The starting design was a 76-residue helical minibinder that could not be placed reliably on its target, an ASCH domain-containing protein. All structures and outcomes here were computed by modelling each complex and assessing its interface; none was measured.

Target sequence: MLIKLEVLEKIKSGEITLQFRRWRRRTVKAGGTLKTKVGVLQIGAITPIRAEDVTDTDARRAGFRDVADFLVWLDTMKQGELDRIEVSYKGE

Starting sequence: FLEFMKQFLQFLEENADEEYSYEFYEMMKYMFIREYKYELRRNGGRAPPEHRRLFERFVDGYMDEFSEEEILEMLQ

Here is the predicted structure of the unmutated complex.
Amino acid sequence: MLIKLEVLEKIKSGEITLQFRRWRRRTVKAGGTLKTKVGVLQIGAITPIRAEDVTDTDARRAGFRDVADFLVWLDTMKQGELDRIEVSYKGE
Amino acid sequence: FLEFMKQFLQFLEENADEEYSYEFYEMMKYMFIREYKYELRRNGGRAPPEHRRLFERFVDGYMDEFSEEEILEMLQ
Repeated sequence: MLIKLEVLEKIKSGEITLQFRRWRRRTVKAGGTLKTKVGVLQIGAITPIRAEDVTDTDARRAGFRDVADFLVWLDTMKQGELDRIEVSYKGE
Repeated sequence: FLEFMKQFLQFLEENADEEYSYEFYEMMKYMFIREYKYELRRNGGRAPPEHRRLFERFVDGYMDEFSEEEILEMLQ
């Protein structure tokens, strides 16, 4: 699972606690870990979700201003099934 | 390089239940981008069909945080 460096920094700080992905192959497992440049991330639940079901709260947890901001971003991404991924910083 | 890329993608698919570091995924991205740029330069802006297919398979499977426009920008 590739994550942009600025997003990794925000996960480390606790500002970001969710990620959204449209992917053909999951590259992490629910309950697993991901070793990154900023340290180890904990992967929580991975939940299929429809774009219309994303809340302002979830969008803000992913670093977006609101759902409208999230949907603009989502429209730039490839089409596919959307996953809601819980993330947290585990440690260095 | 093309044969290495084939073998590496096959390795990743055969070991899909392994968890890898960000540095590993970044190295994969860097390598696939670099090699594809080289092929484009060598071939006047077009990669051989097999190289294009392998690159597209990698992008589709492992570069899910980038838009198509962002990926094209990386290839310049």

Each mutant was made from the best design so far, termed the parent. Residues belong to the binder unless labelled as the target's.

## Mutant 1

One would expect the p.Ser21Arg and p.Ser67Gln mutant to bind more weakly than the parent. Both loop serines became longer polar residues, but neither design docked convincingly enough to show why this hurt.

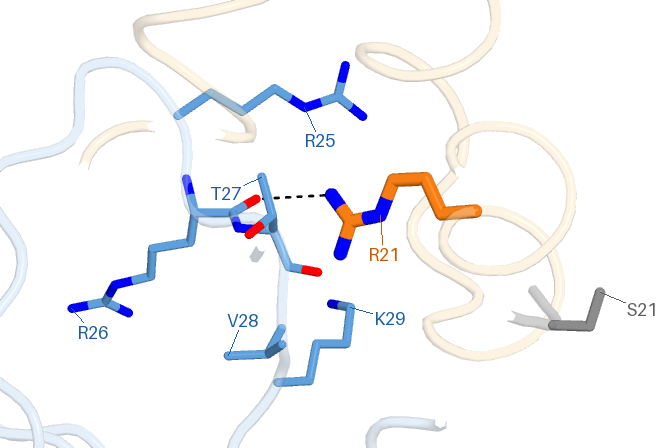
Close-up of p.Ser21Arg (old side chain gray, overlaid on the new pose; new side chain orange), with target Arg25 to Lys29 in blue. Only one of the repeated predictions is pictured each time, with dashes for its possible hydrogen bonds; only those that persist from model to model count as bonds in the text.

## Mutant 2

The mutations evaluated were p.Glu19Leu and p.Tyr22Glu, and the result was a looser predicted binder. A loop lost an acid and helix 2 gained one, while the placement stayed uncertain.

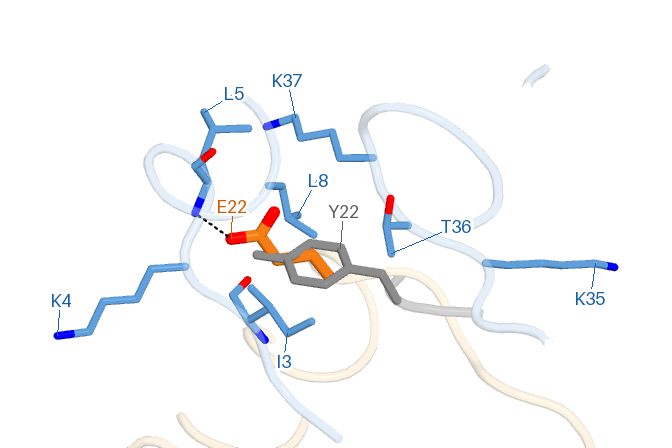
p.Tyr22Glu with target Ile3, Leu8 and Thr36.

## Mutant 3

Carrying p.Tyr22Met and p.Glu23Arg, the binder was impaired in predicted binding. Helix 2 exchanged an aromatic ring for a flexible chain and reversed a neighbouring charge, without yielding interpretable contacts.

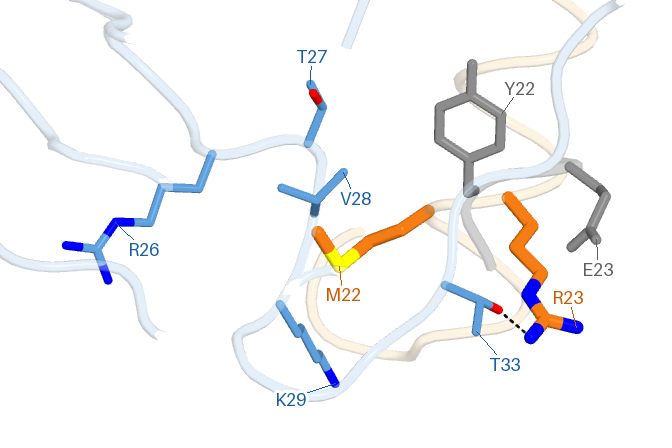
Overlay of p.Tyr22Met and p.Glu23Arg with target Arg26 to Lys29.

## Mutant 4

Together, p.Tyr22Val and p.Phe66Leu pushed predicted binding downward. Both aromatic residues became smaller aliphatic ones, and no dependable binding mode emerged to explain the decline.

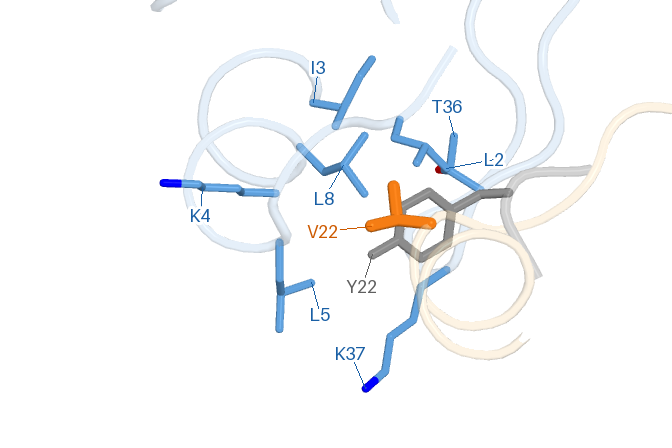
p.Tyr22Val with target Ile3, Leu8 and Thr36.

## Mutant 5

With p.Asp60Gln and p.Glu65Phe, the binder was expected to hold the target more weakly than the parent did. Removing acids from helix 3 and the following loop may have reduced attraction to this basic target, although the docking remained unresolved.

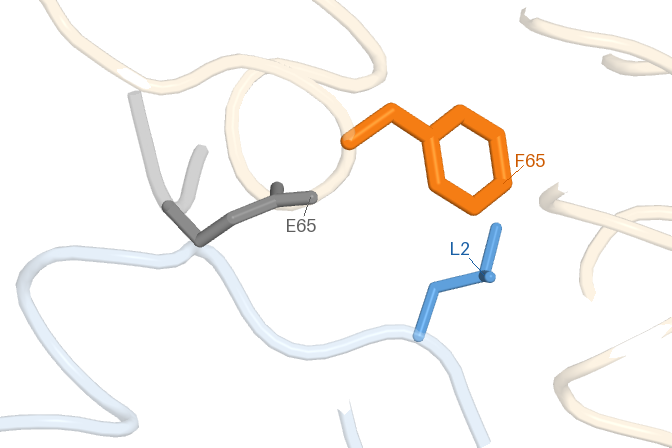
Overlay of p.Glu65Phe with target Leu2.

## Mutant 6

Evaluation of p.Tyr22Asn with p.Glu65Asp gave a far tighter predicted binder, now with a well-defined position. In helix 2, Asn22 hydrogen-bonded to the backbone of target Met1, rested against target Leu34 and Thr36, and formed a main-chain hydrogen bond with target Lys35. In the loop after helix 3, Asp65 formed a salt bridge with target Arg21, touched target Leu2 and had a backbone hydrogen bond with target Lys4.

A compact amide plausibly suited the exposed target backbone better than a bulky ring, and the shorter acid may have met the arginine more neatly. Neither mutation was tested alone, and both were carried forward in the new parent.

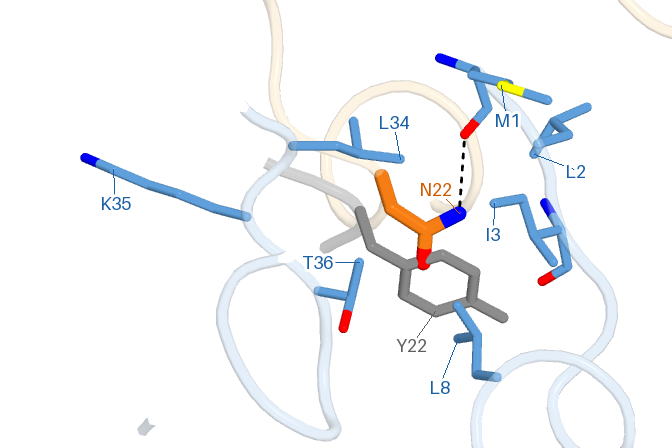
p.Tyr22Asn with target Met1, Leu34, Lys35 and Thr36.

## Mutant 7

Bearing p.Asn22Leu and p.Phe66Tyr, the binder was severely impaired in modelled binding. Leu22 reached target Ile3 and Leu8 but gave up the hydrogen bond to target Met1, which also lost contact with binder Tyr25. Tyr66 stayed against target Lys4 and added target Leu2. The extra packing apparently could not replace the polar anchor, though the new hydroxyl may also have been costly.

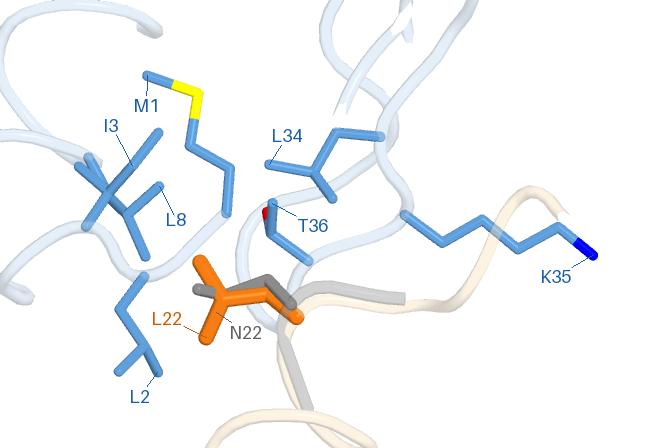
p.Asn22Leu with target Met1, Ile3, Leu8 and Leu34.

## Mutant 8

In combination, p.Asn22Gln and p.Asp64Trp drove predicted binding sharply downward, and the binder could no longer be placed with confidence. The loop residue Asp64 had lain against target Trp23 and formed a salt bridge with target Lys78. Bulky, neutral tryptophan could not supply that charge, while glutamine lengthened the side chain that had bonded to target Met1.

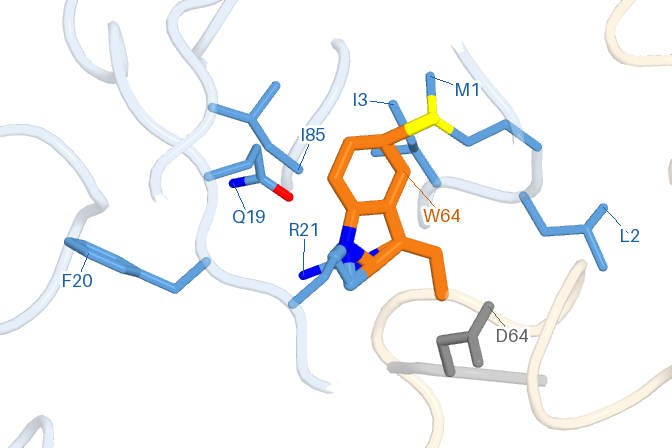
p.Asp64Trp with target Leu2, Phe20 and Arg21.

## Mutant 9

One would expect the p.Asp17Gly and p.Asp64Gly mutant to bind far more weakly than the parent. Gly17 kept a backbone hydrogen bond with target Lys29, but Gly64 lost the contacts with target Trp23 and Lys78 and only grazed the surface. Asp60 shifted its backbone bonding from target Lys78 to target Arg24, and Glu13 met target Arg25. The missing salt bridge and more flexible loops were both plausible causes.

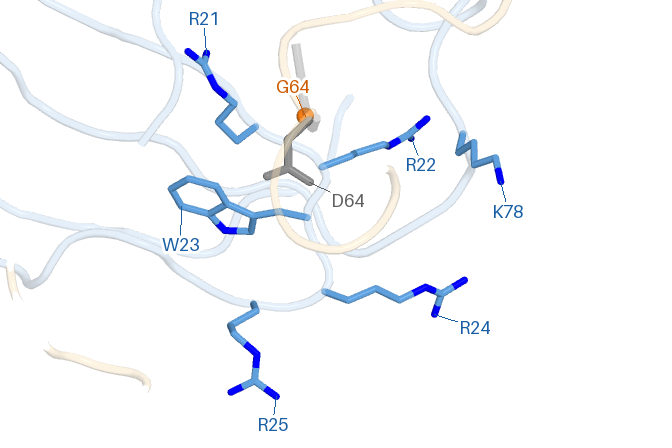
p.Asp64Gly with target Arg21, Trp23 and Lys78.

## Mutant 10

The pair under evaluation was p.Asp17Leu and p.Glu70His, which produced a looser predicted binder. Leu17 preserved the backbone bond with target Lys29, and Glu13 again met target Arg25. In helix 4, Glu70 had formed a salt bridge with target Lys4, which His70 scarcely reached, making the lost charge the likelier explanation.

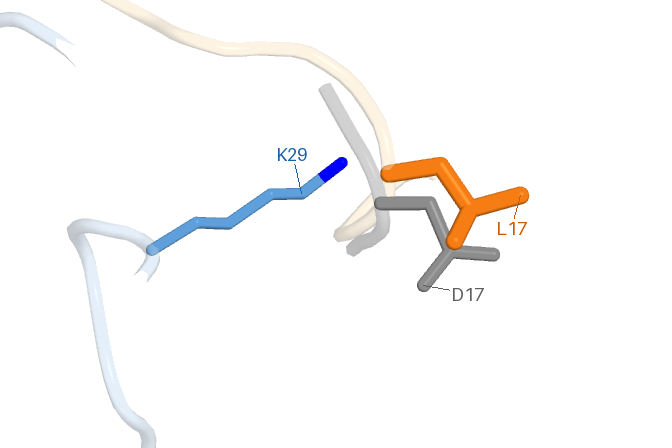
p.Asp17Leu with target Lys29.

## Mutant 11

Carrying p.Ser21Phe and p.Asn22Asp, the binder was greatly impaired in predicted binding and lost its defined position. Ser21 had sat against target Lys35, where a ring may have been too large. Aspartate resembles asparagine in shape, but its charged side chain cannot donate a hydrogen bond, as the backbone of target Met1 probably required.

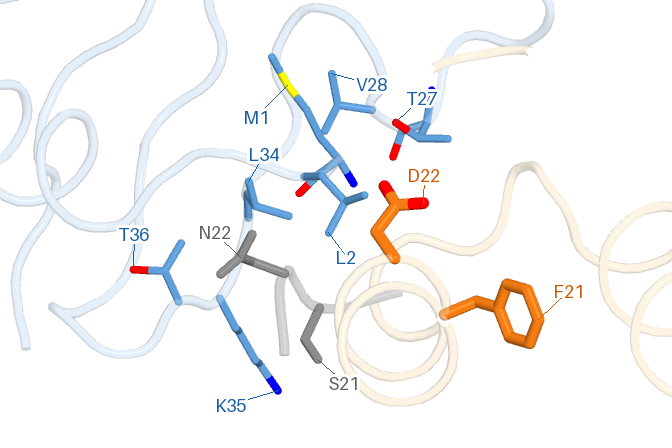
p.Asn22Asp and p.Ser21Phe overlaid on the parent's pose, with target Met1, Lys35 and Thr36.

## Mutant 12

Jointly, p.Asp17Ala and p.Glu19Gln pushed predicted binding upward. Ala17 exchanged the backbone bond with target Lys29 for packing against target Arg25 and Thr27. Glu19 had touched target Lys29, whereas Gln19 had no lasting partner; instead, Glu18 settled against target Val28 and Lys29. Tyr62 lost contact with target Thr27.

The less acidic loop seemed to have found a better fit, although the two contributions could not be separated. This mutant became the parent.

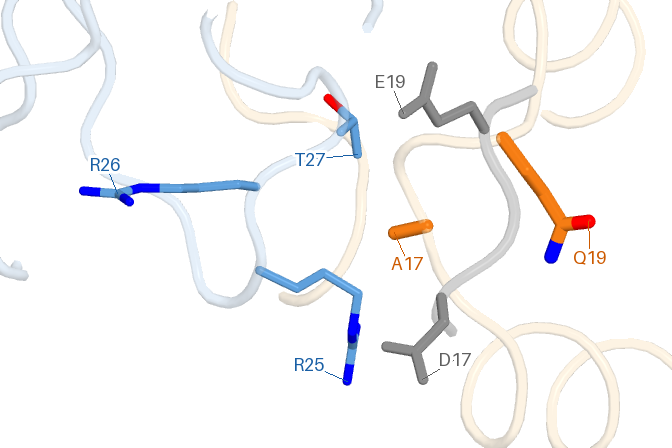
Overlay of p.Asp17Ala and p.Glu19Gln with target Arg25, Arg26 and Thr27.

## Mutant 13

The p.Phe66Tyr and p.Ser67Leu mutant was expected to bind much more weakly than its parent. The two loop positions kept their respective partners, target Lys4 and Thr76, so local contacts did not explain the drop. Farther away, Ala17 lost its packing and Glu18 left target Val28, while Gln19 met target Val28 and Lys29 and Asp60 gained a salt bridge with target Lys78.

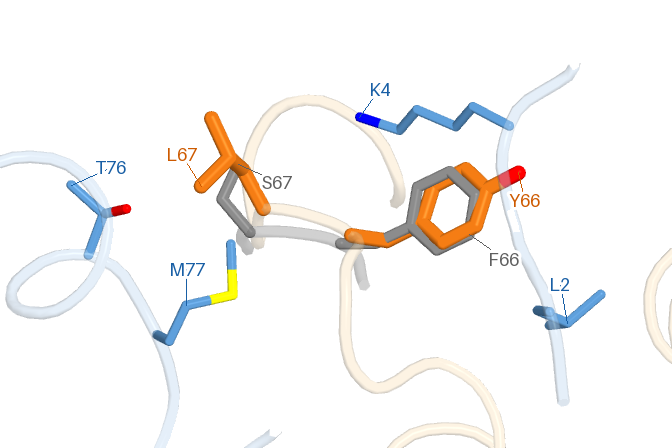
p.Phe66Tyr and p.Ser67Leu with target Lys4 and Thr76.

## Mutant 14

Evaluating p.Ala17Asp with p.Asn22Asp gave a far looser predicted binder with no trustworthy placement. Ala17 had lain against target Arg25 and Thr27, but aspartate there had permitted docking in mutant 6. Suspicion therefore fell on Asp22, shared with mutant 11, which put a charge where the amide had bonded to target Met1.

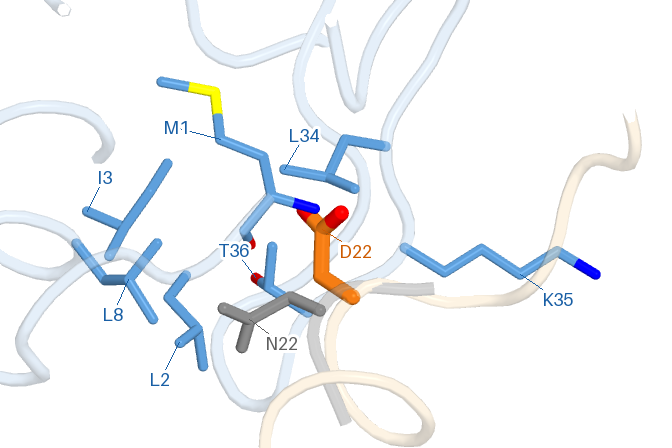
p.Asn22Asp overlaid on the parent's pose, with target Met1, Leu34 and Thr36.

## Mutant 15

With p.Gly61Ser and p.Glu70Ile, the binder was heavily impaired in computed binding, and its position became uncertain. Gly61 in helix 3 had made a backbone hydrogen bond with target Arg25, a close approach that a side chain might obstruct. Isoleucine also removed the acid that had paired with target Lys4, so either mutation could have been responsible.

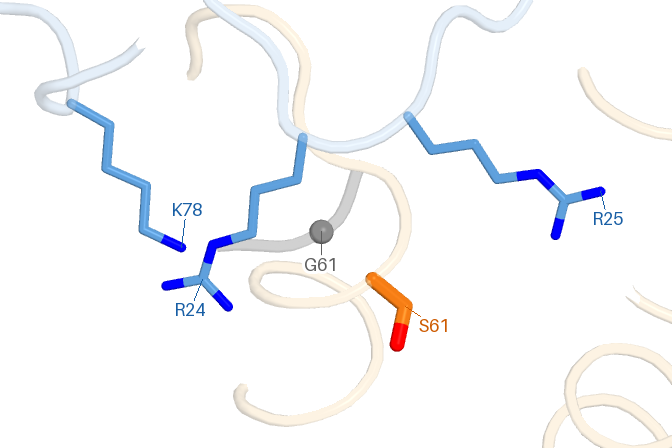
p.Gly61Ser with target Arg24, Arg25 and Lys78.

## Mutant 16

The combination of p.Asn22Gln and p.Asp60Glu sent predicted binding steeply downward. Each side chain grew by one methylene. Glu60 retained the salt bridge with target Arg24 and the backbone bond with target Lys78, whereas Gln22 bonded to the backbone of target Ile3 instead of Met1 and left target Leu34. Ala17 and Glu23 also parted from target Arg25 and Thr36, respectively. These shifts suggested that length mattered at position 22, even with the amide preserved.

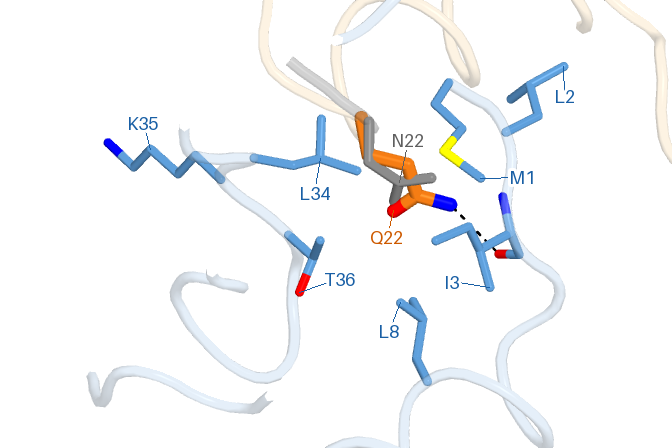
p.Asn22Gln with target Met1, Ile3, Leu34 and Thr36.

## Mutant 17

One would expect p.Asp60Gly with p.Glu68Met to weaken binding greatly. Gly60 kept the backbone bond with target Lys78 but lost both packing and charge pairing with target Arg24. Position 68 only brushed target Thr76 before and after. Asp65 gained a hydrogen bond to the backbone of target Lys4, while Ala17 left target Arg25. The lost Asp60 side chain was the likelier cause, perhaps compounded by glycine loosening helix 3.

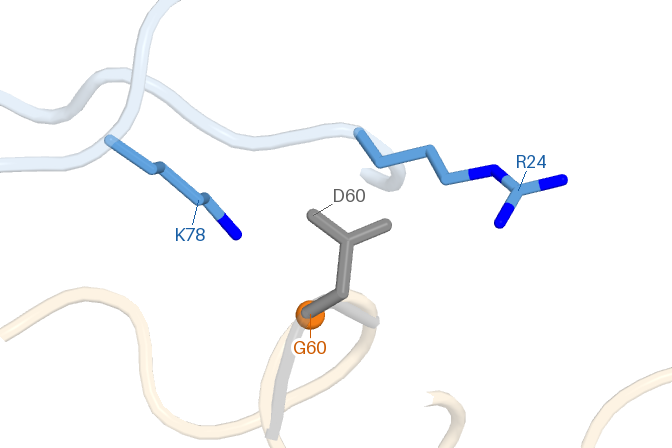
p.Asp60Gly with target Arg24 and Lys78.

## Mutant 18

The mutations assessed were p.Glu68Ser and p.Glu70Ser, and the result was a much looser predicted binder that no longer docked reliably. Glu68 had hardly met target Thr76, whereas Glu70 had paired with target Lys4. Losing that salt bridge, along with negative charge on helix 4 generally, probably contributed.

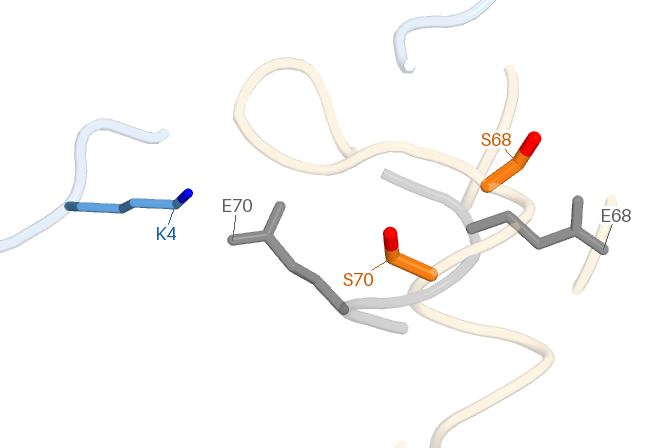
p.Glu70Ser and p.Glu68Ser overlaid on the parent's pose, with target Lys4.

## The resulting interface

The best design overall was mutant 12, which carried p.Asp17Ala, p.Glu19Gln, p.Tyr22Asn and p.Glu65Asp. It had a confidently modelled interface and was predicted to bind far better than the starting design.

Final sequence: FLEFMKQFLQFLEENAAEQYSNEFYEMMKYMFIREYKYELRRNGGRAPPEHRRLFERFVDGYMDDFSEEEILEMLQ

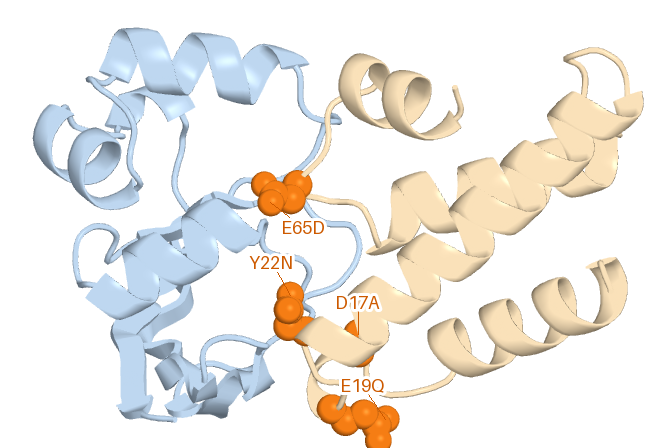
The whole final complex, with the target pale blue, the binder pale orange and side chains that differ from the start as orange spheres.

The predictions favored a short, neutral amide at binder position 22, able to bond to the backbone of target Met1 while lying against the target's Leu34 to Thr36 strand. They also favored acids facing the target's basic residues: binder Asp60, Asp64, Asp65 and Glu70 paired with target Arg24, Lys78, Arg21 and Lys4, respectively. Small residues (Ala17, Ser21, Gly61 and Ser67) occupied other contact points, Phe66 rested against target Lys4, and neutral Gln19 accompanied the preferred loop arrangement.

Because mutations came in pairs, these preferences remained inferences. On that evidence, the changes to avoid were leucine, glutamine or aspartate at position 22, larger side chains at 21, 61 or 67, tyrosine at 66, and removal of the acids at 60, 64, 65 or 70.